User: A lone proline sits in a loop beside the strands that form this site on the sodium-specific ATP synthase epsilon chain of Acetobacterium woodii. What does a nanobody need to fit there?

Target: AETFRLKIIAPTGVFFDDDIERVVIRGIEGELAILAEHTPLTTNVAIGTFNIIFADKKKKNGTLLGGIATINPRETIILTDAAEWPEEIDIKRAQEAKERALKRIHDDKFDTARARAALERAIARINSKENV

Starting nanobody: EVKLVESGGGLVQPGGSLRLSCAASGRIFRIMAMGWYRQTPGKQRDLVAGILSDGATNYGDSVKGRFTISRDNTKNTVYLQMNSLKPEDTAVYYCAAFLEDPTTRRVTAYWGQGTQVTVSS

Predicted complex (target, then binder):
Amino acid sequence: AETFRLKIIAPTGVFFDDDIERVVIRGIEGELAILAEHTPLTTNVAIGTFNIIFADKKKKNGTLLGGIATINPRETIILTDAAEWPEEIDIKRAQEAKERALKRIHDDKFDTARARAALERAIARINSKENV
Amino acid sequence: EVKLVESGGGLVQPGGSLRLSCAASGRIFRIMAMGWYRQTPGKQRDLVAGILSDGATNYGDSVKGRFTISRDNTKNTVYLQMNSLKPEDTAVYYCAAFLEDPTTRRVTAYWGQGTQVTVSS
Repeated sequence: AETFRLKIIAPTGVFFDDDIERVVIRGIEGELAILAEHTPLTTNVAIGTFNIIFADKKKKNGTLLGGIATINPRETIILTDAAEWPEEIDIKRAQEAKERALKRIHDDKFDTARARAALERAIARINSKENV
Repeated sequence: EVKLVESGGGLVQPGGSLRLSCAASGRIFRIMAMGWYRQTPGKQRDLVAGILSDGATNYGDSVKGRFTISRDNTKNTVYLQMNSLKPEDTAVYYCAAFLEDPTTRRVTAYWGQGTQVTVSS
């Protein structure tokens, strides 16, 4: 099957840089599947999981914690706030962060938008870990 | 061989503004993205603002609406205009550039030395 280059760049450096058949990410309007020869598009990346399929049909999944994607027919570049493989996620800390964020959403002393973003990040990490 | 030099940091009162700049020099090949990251003691480096080769921009949640990233393509220079600064913006700000190696096609991250921004009355 036809492949394209996917590059994922995070604050720690280059997270992923390889030829793949397909990646599915969370866009603002829902899931976005990207394959070779995709029409050029620049779009925000929502907090959520991503799923890669390689040409040999092997699969990898992980977490993208927001960002922006520039999609071209032979290359897609994602600049993200954070990217994690399931093996890197501490599930107990992610569950604790989820509980902390849930309490803050209903507390007038906290910025609700920031608390919601923290909740979304924690849920994405938990979901990525549970799907391994 | 690739060198990034930041400037423009300093001490500023809350509500104030600063403009950071970062110039890339040396053997410059294809720049895929440039951006600004920041780090407070004991914490990991966080994305503040990024700009991709096609001009698309991305901002961290805490700085949206207050910071603006821009680029001068003729000088391989990226700027960060920081307005309405808050004490929580205090950090070392690092410039980053992500360059594609023309031989291997892999992207390598290059980092500046960092510039201190302190927001304090």

Advisor: The surface mixes hydrophobic and charged side chains, so both shape and charge deserve attention. Every structure and binding effect here is a prediction model's presumably reasonable guess, and none is measured. Numbering is sequential along each chain, without an antibody scheme.

User: What about G to A at position 50 with I to Y at 51, in the binder's CDR2 loop?

Advisor: Both original residues only graze target L79. The design underperforms the start in silico and has no reliable pose. The added bulk may be hard to accommodate, though neither mutation can be blamed alone.

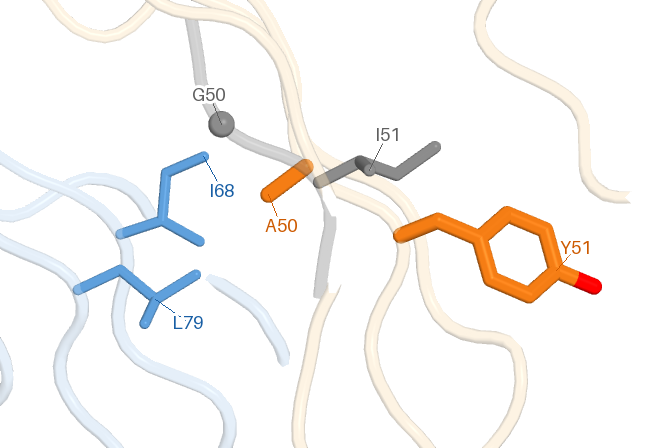
G to A at 50 and I to Y at 51 near target I68 and L79, with old side chains gray, new ones orange and target residues blue. Here and below, any dashes link polar atoms that lie close in one sampled model; the text follows the consensus of the predictions, so the two can differ.

User: And F to Y at position 98 with V to F at 107, in CDR3?

Advisor: F98 rests on target I9, while V107 lies against target K7 and V14 and makes a backbone hydrogen bond to D17. This pair also underperforms, and its placement is uncertain. A hydroxyl or a new ring may crowd these contacts.

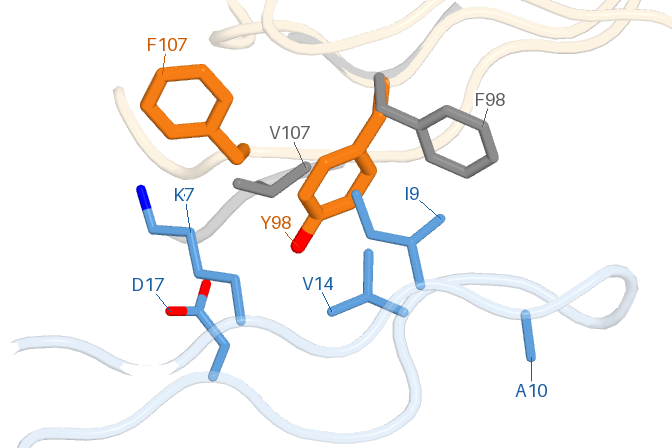
F to Y at 98 and V to F at 107, overlaid on the starting pose near target K7, I9, V14 and D17.

User: What does D to L at position 54 do?

Advisor: D54, in CDR2, hydrogen-bonds to target T42 and T70. With leucine, the design underperforms. No dependable pose emerges, but leucine's side chain cannot accept hydrogen bonds from threonine, a plausible cost.

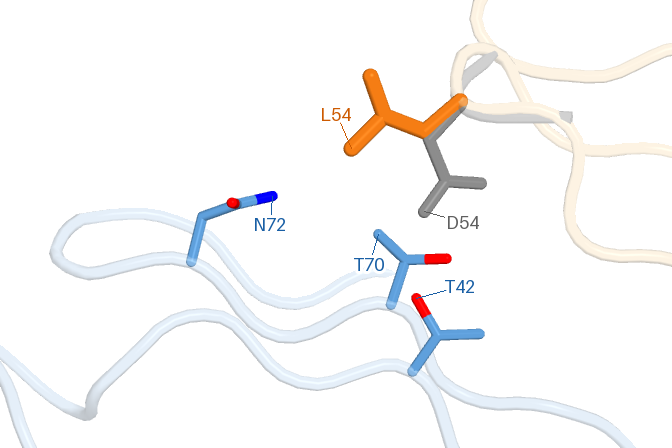
D to L at 54, overlaid on the starting pose near target T42 and T70.

User: How about N to Y at position 58 with R to E at 106?

Advisor: N58, in CDR2, sits against target G67 and I68. R106, in CDR3, hydrogen-bonds to the backbone of target D17 but lies near the positive R5. In silico, this design outperforms the start by a wide margin and becomes the working design.

Y58 keeps both neighbors and adds packing and a hydrogen bond with target D81, while E106 only brushes R5 and D17. Binder L47 gains contact with target L79, and binder A56 leaves I68. Longer reach and relief of charge repulsion may both help, but their shares are unresolved.

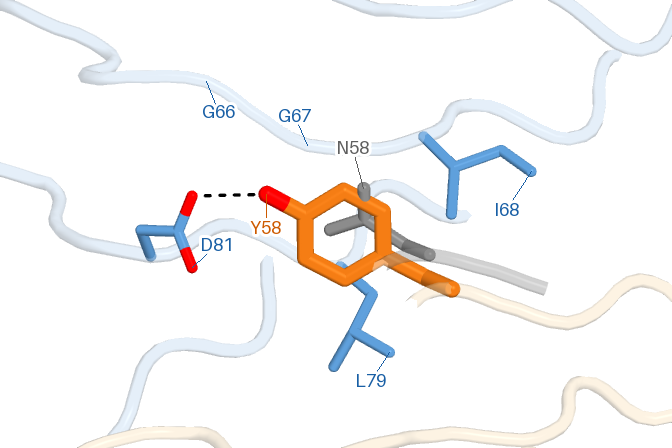
N to Y at 58 beside target G67, I68 and D81.

User: What comes of L to V at position 52 with E to N at 106?

Advisor: L52, in CDR2, covers target I68 and L79, and E106 skims R5 and D17. The pair greatly underperforms the working design and has no trustworthy pose. Shorter hydrophobic reach, lost negative charge or both could be responsible.

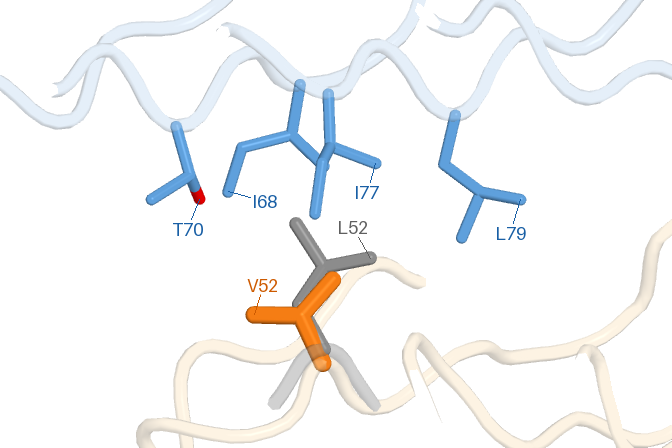
L to V at 52, overlaid on the working design's pose near target I68, T70, I77 and L79.

User: And A to T at position 109?

Advisor: This CDR3 alanine scarcely meets target V14. The threonine design underperforms heavily. T109 settles against target G13, while binder D54 loses its hydrogen bond to T42, so the branched side chain may nudge the whole interface.

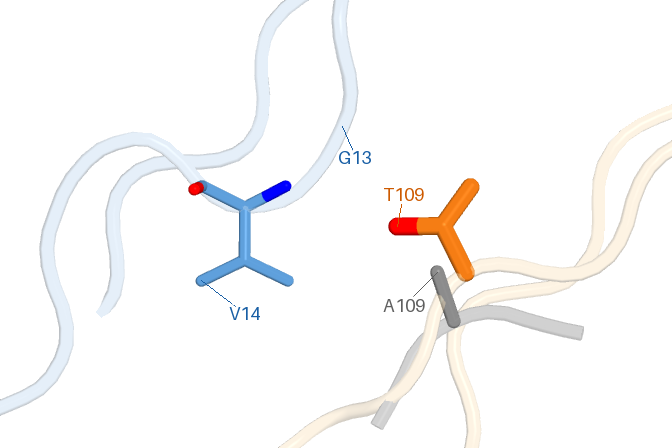
A to T at 109 beside target G13 and V14.

User: What about G to A at position 50 with D to T at 54?

Advisor: G50 grazes target L79, and D54 bonds to T42 while resting on T70. The design underperforms by a large margin. The binder docks differently, with A50 against target L79 and T54 against the loop proline, P11. Either the added methyl or the missing carboxylate could disfavor the earlier arrangement.

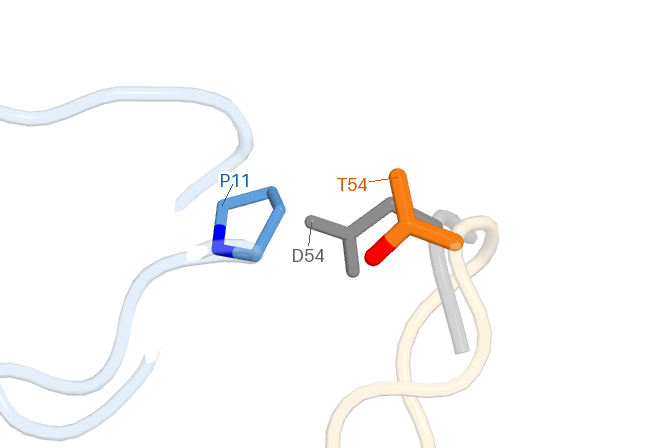
D to T at 54 near target P11, with the binders superimposed.

User: How does R to G at position 105 with E to R at 106 fare?

Advisor: In CDR3, R105 leans on target R5, and E106 lightly touches R5 and D17. This design strongly underperforms in silico and cannot be placed with confidence. Glycine may loosen the loop, and arginine at 106 may be repelled by R5.

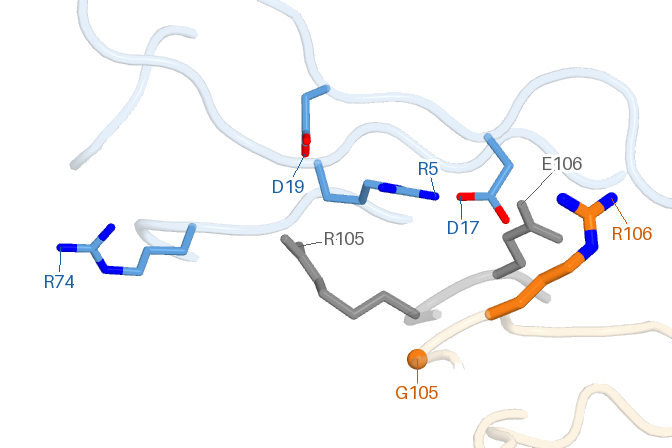
R to G at 105 and E to R at 106, overlaid on the working design's pose near target R5 and D17.

User: And F to M at position 98?

Advisor: In the working design, F98 lies against target I9 and G13. Methionine underperforms severely. It meets target G67 and I68 in a different pose, suggesting that the rigid ring helps set the binder's orientation.

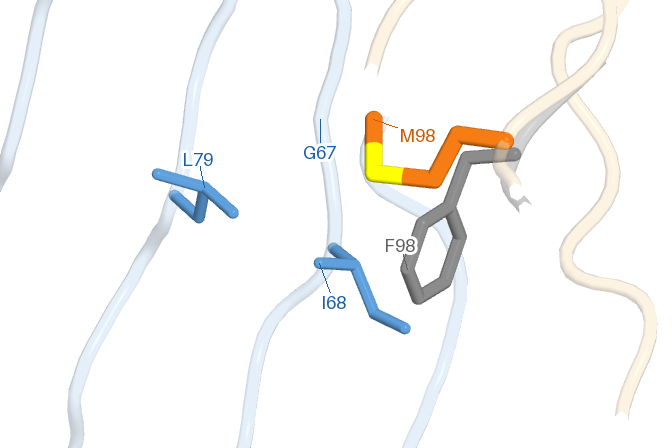
F to M at 98 near target G67, I68 and L79, with the binders superimposed.

User: What does M to I at position 32 do?

Advisor: M32, in CDR1, contacts target K7 and I77. The isoleucine version outperforms the working design in silico and takes its place. I32 touches target I9 and I77, and binder L52 picks up T70, although binder R30 now sits near the like-charged K7. A compact, branched side chain probably fits well against the two target isoleucines.

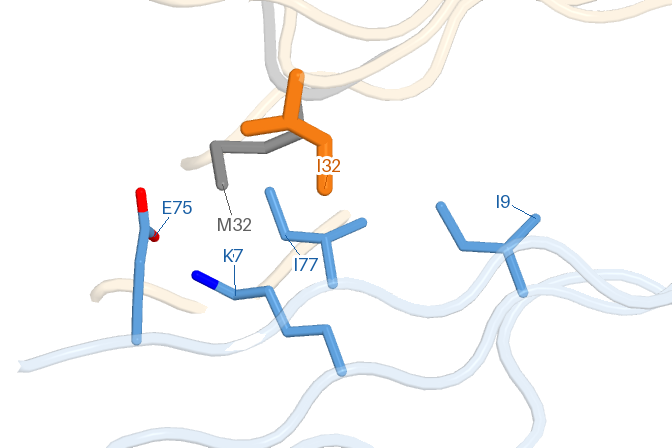
M to I at 32 among target K7, I9, E75 and I77.

User: What about E to I at position 106?

Advisor: E106 makes only glancing contact with target R5 and D17. The mutant underperforms by a wide margin. Isoleucine touches them just as lightly, and binder L52 loses T70. These contacts explain little, though glutamate may offer longer-range attraction to R5.

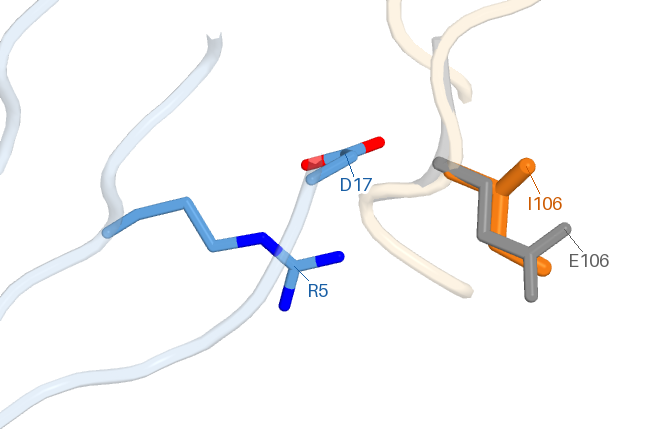
E to I at 106 near target R5 and D17.

User: And Y to Q at position 58?

Advisor: Y58 lies across target G67, I68 and D81, hydrogen-bonding to D81 and the G67 backbone. Glutamine performs about equally, so the working design keeps tyrosine. Q58 still touches G67 and I68 and bonds to D81. Elsewhere, contacts trade off: binder L52 shifts from T70 to I68, D54 bonds to T70, F98 gains G13 and L47 loses L79. Reaching D81 may matter more than having a ring.

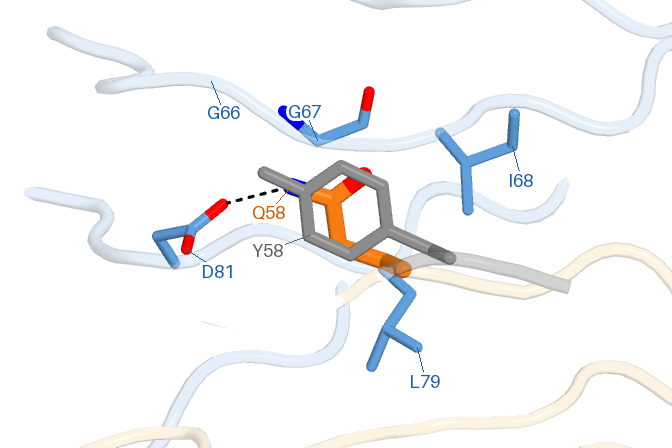
Y to Q at 58 beside target G67, I68 and D81.

User: How about I to N at position 32?

Advisor: I32 nestles against target I9 and I77. Asparagine greatly underperforms. It keeps I77 and hydrogen-bonds to target K7, and binder F98 gains G13, but position 32 no longer packs against I9. The new bond apparently cannot repay placing a polar amide on a hydrophobic patch.

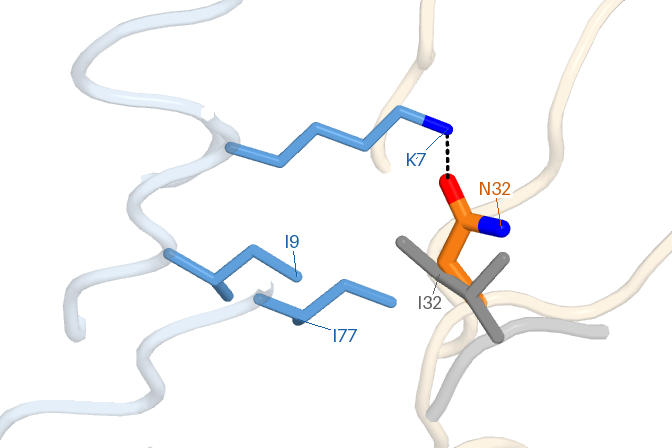
I to N at 32 among target K7, I9 and I77.

User: What follows from Y to K at position 58 with F to V at 98?

Advisor: Y58 engages target G67, I68 and D81, and F98 covers I9. The design underperforms sharply, with no reliable pose. Valine may be too short for I9, but its effect cannot be separated from lysine's.

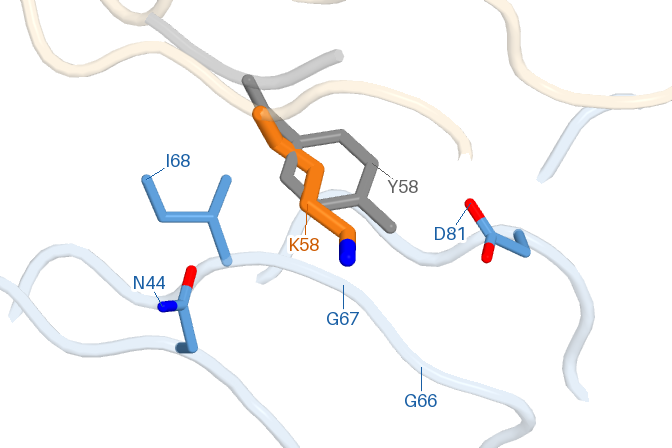
Y to K at 58 near target G67, I68 and D81.

User: And R to G at position 105 with E to R at 106, now alongside I32?

Advisor: R105 rests on target R5, near the like-charged K7, while E106 skims R5 and D17. The pair underperforms the working design, though by less than on the earlier background. G105 barely reaches R5, K7 and D17, R106 grazes R5 and D17, and binder L52 loses T70. Lost packing and reversed charge are both possible causes.

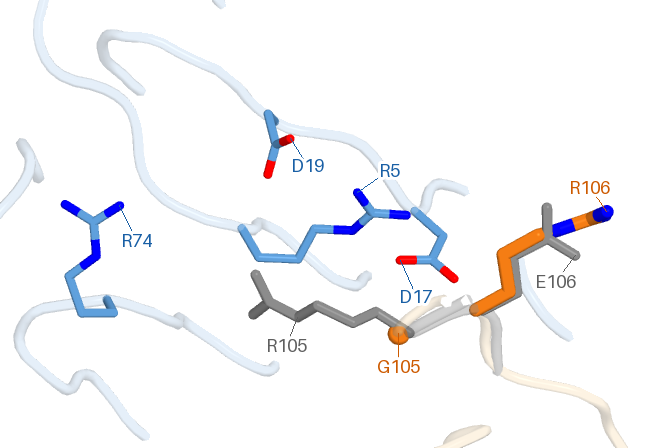
R to G at 105 and E to R at 106 near target R5, D17, D19 and R74.

User: Which design ranks highest overall?

Advisor: The one carrying M to I at position 32, N to Y at 58 and R to E at 106. It far outperforms the start in silico, and its interface is confidently predicted.

Its sequence: EVKLVESGGGLVQPGGSLRLSCAASGRIFRIIAMGWYRQTPGKQRDLVAGILSDGATYYGDSVKGRFTISRDNTKNTVYLQMNSLKPEDTAVYYCAAFLEDPTTREVTAYWGQGTQVTVSS

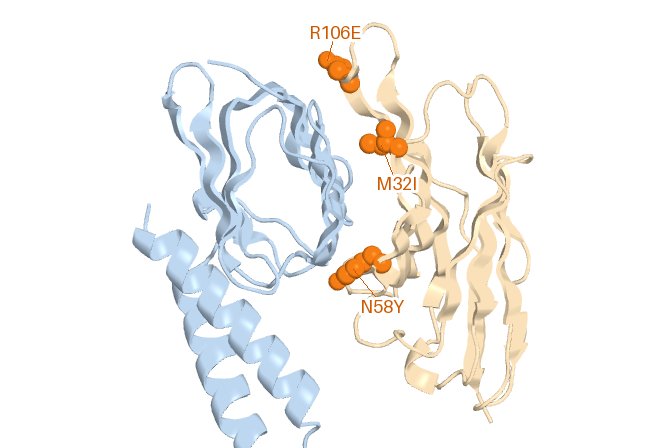
The final complex, with the target pale blue, the binder pale orange and side chains that differ from the start as orange spheres.

User: So what does this target want from a binder?

Advisor: The predictions favor a hydrophobic center, with binder I32 and F98 on target I9, I32 also on I77, and L47 and L52 on L79. Around it, they favor aspartate at 54 for target T42, tyrosine or glutamine at 58 for D81, and glutamate at 106 near R5. In the model, binder R30 and E100 also form salt bridges with target E75 and K7, V107 lies on K7 and V14, and framework Y37 and R45 meet P11, though no design isolates their contributions.

The predictions disfavor asparagine at 32, methionine at 98, hydrophobic replacements for the acids at 54 and 106, and threonine's extra bulk at 109. Enlarging 50, 51 or 107 and trimming 52 or 105 also look risky, but that evidence comes only from paired mutations.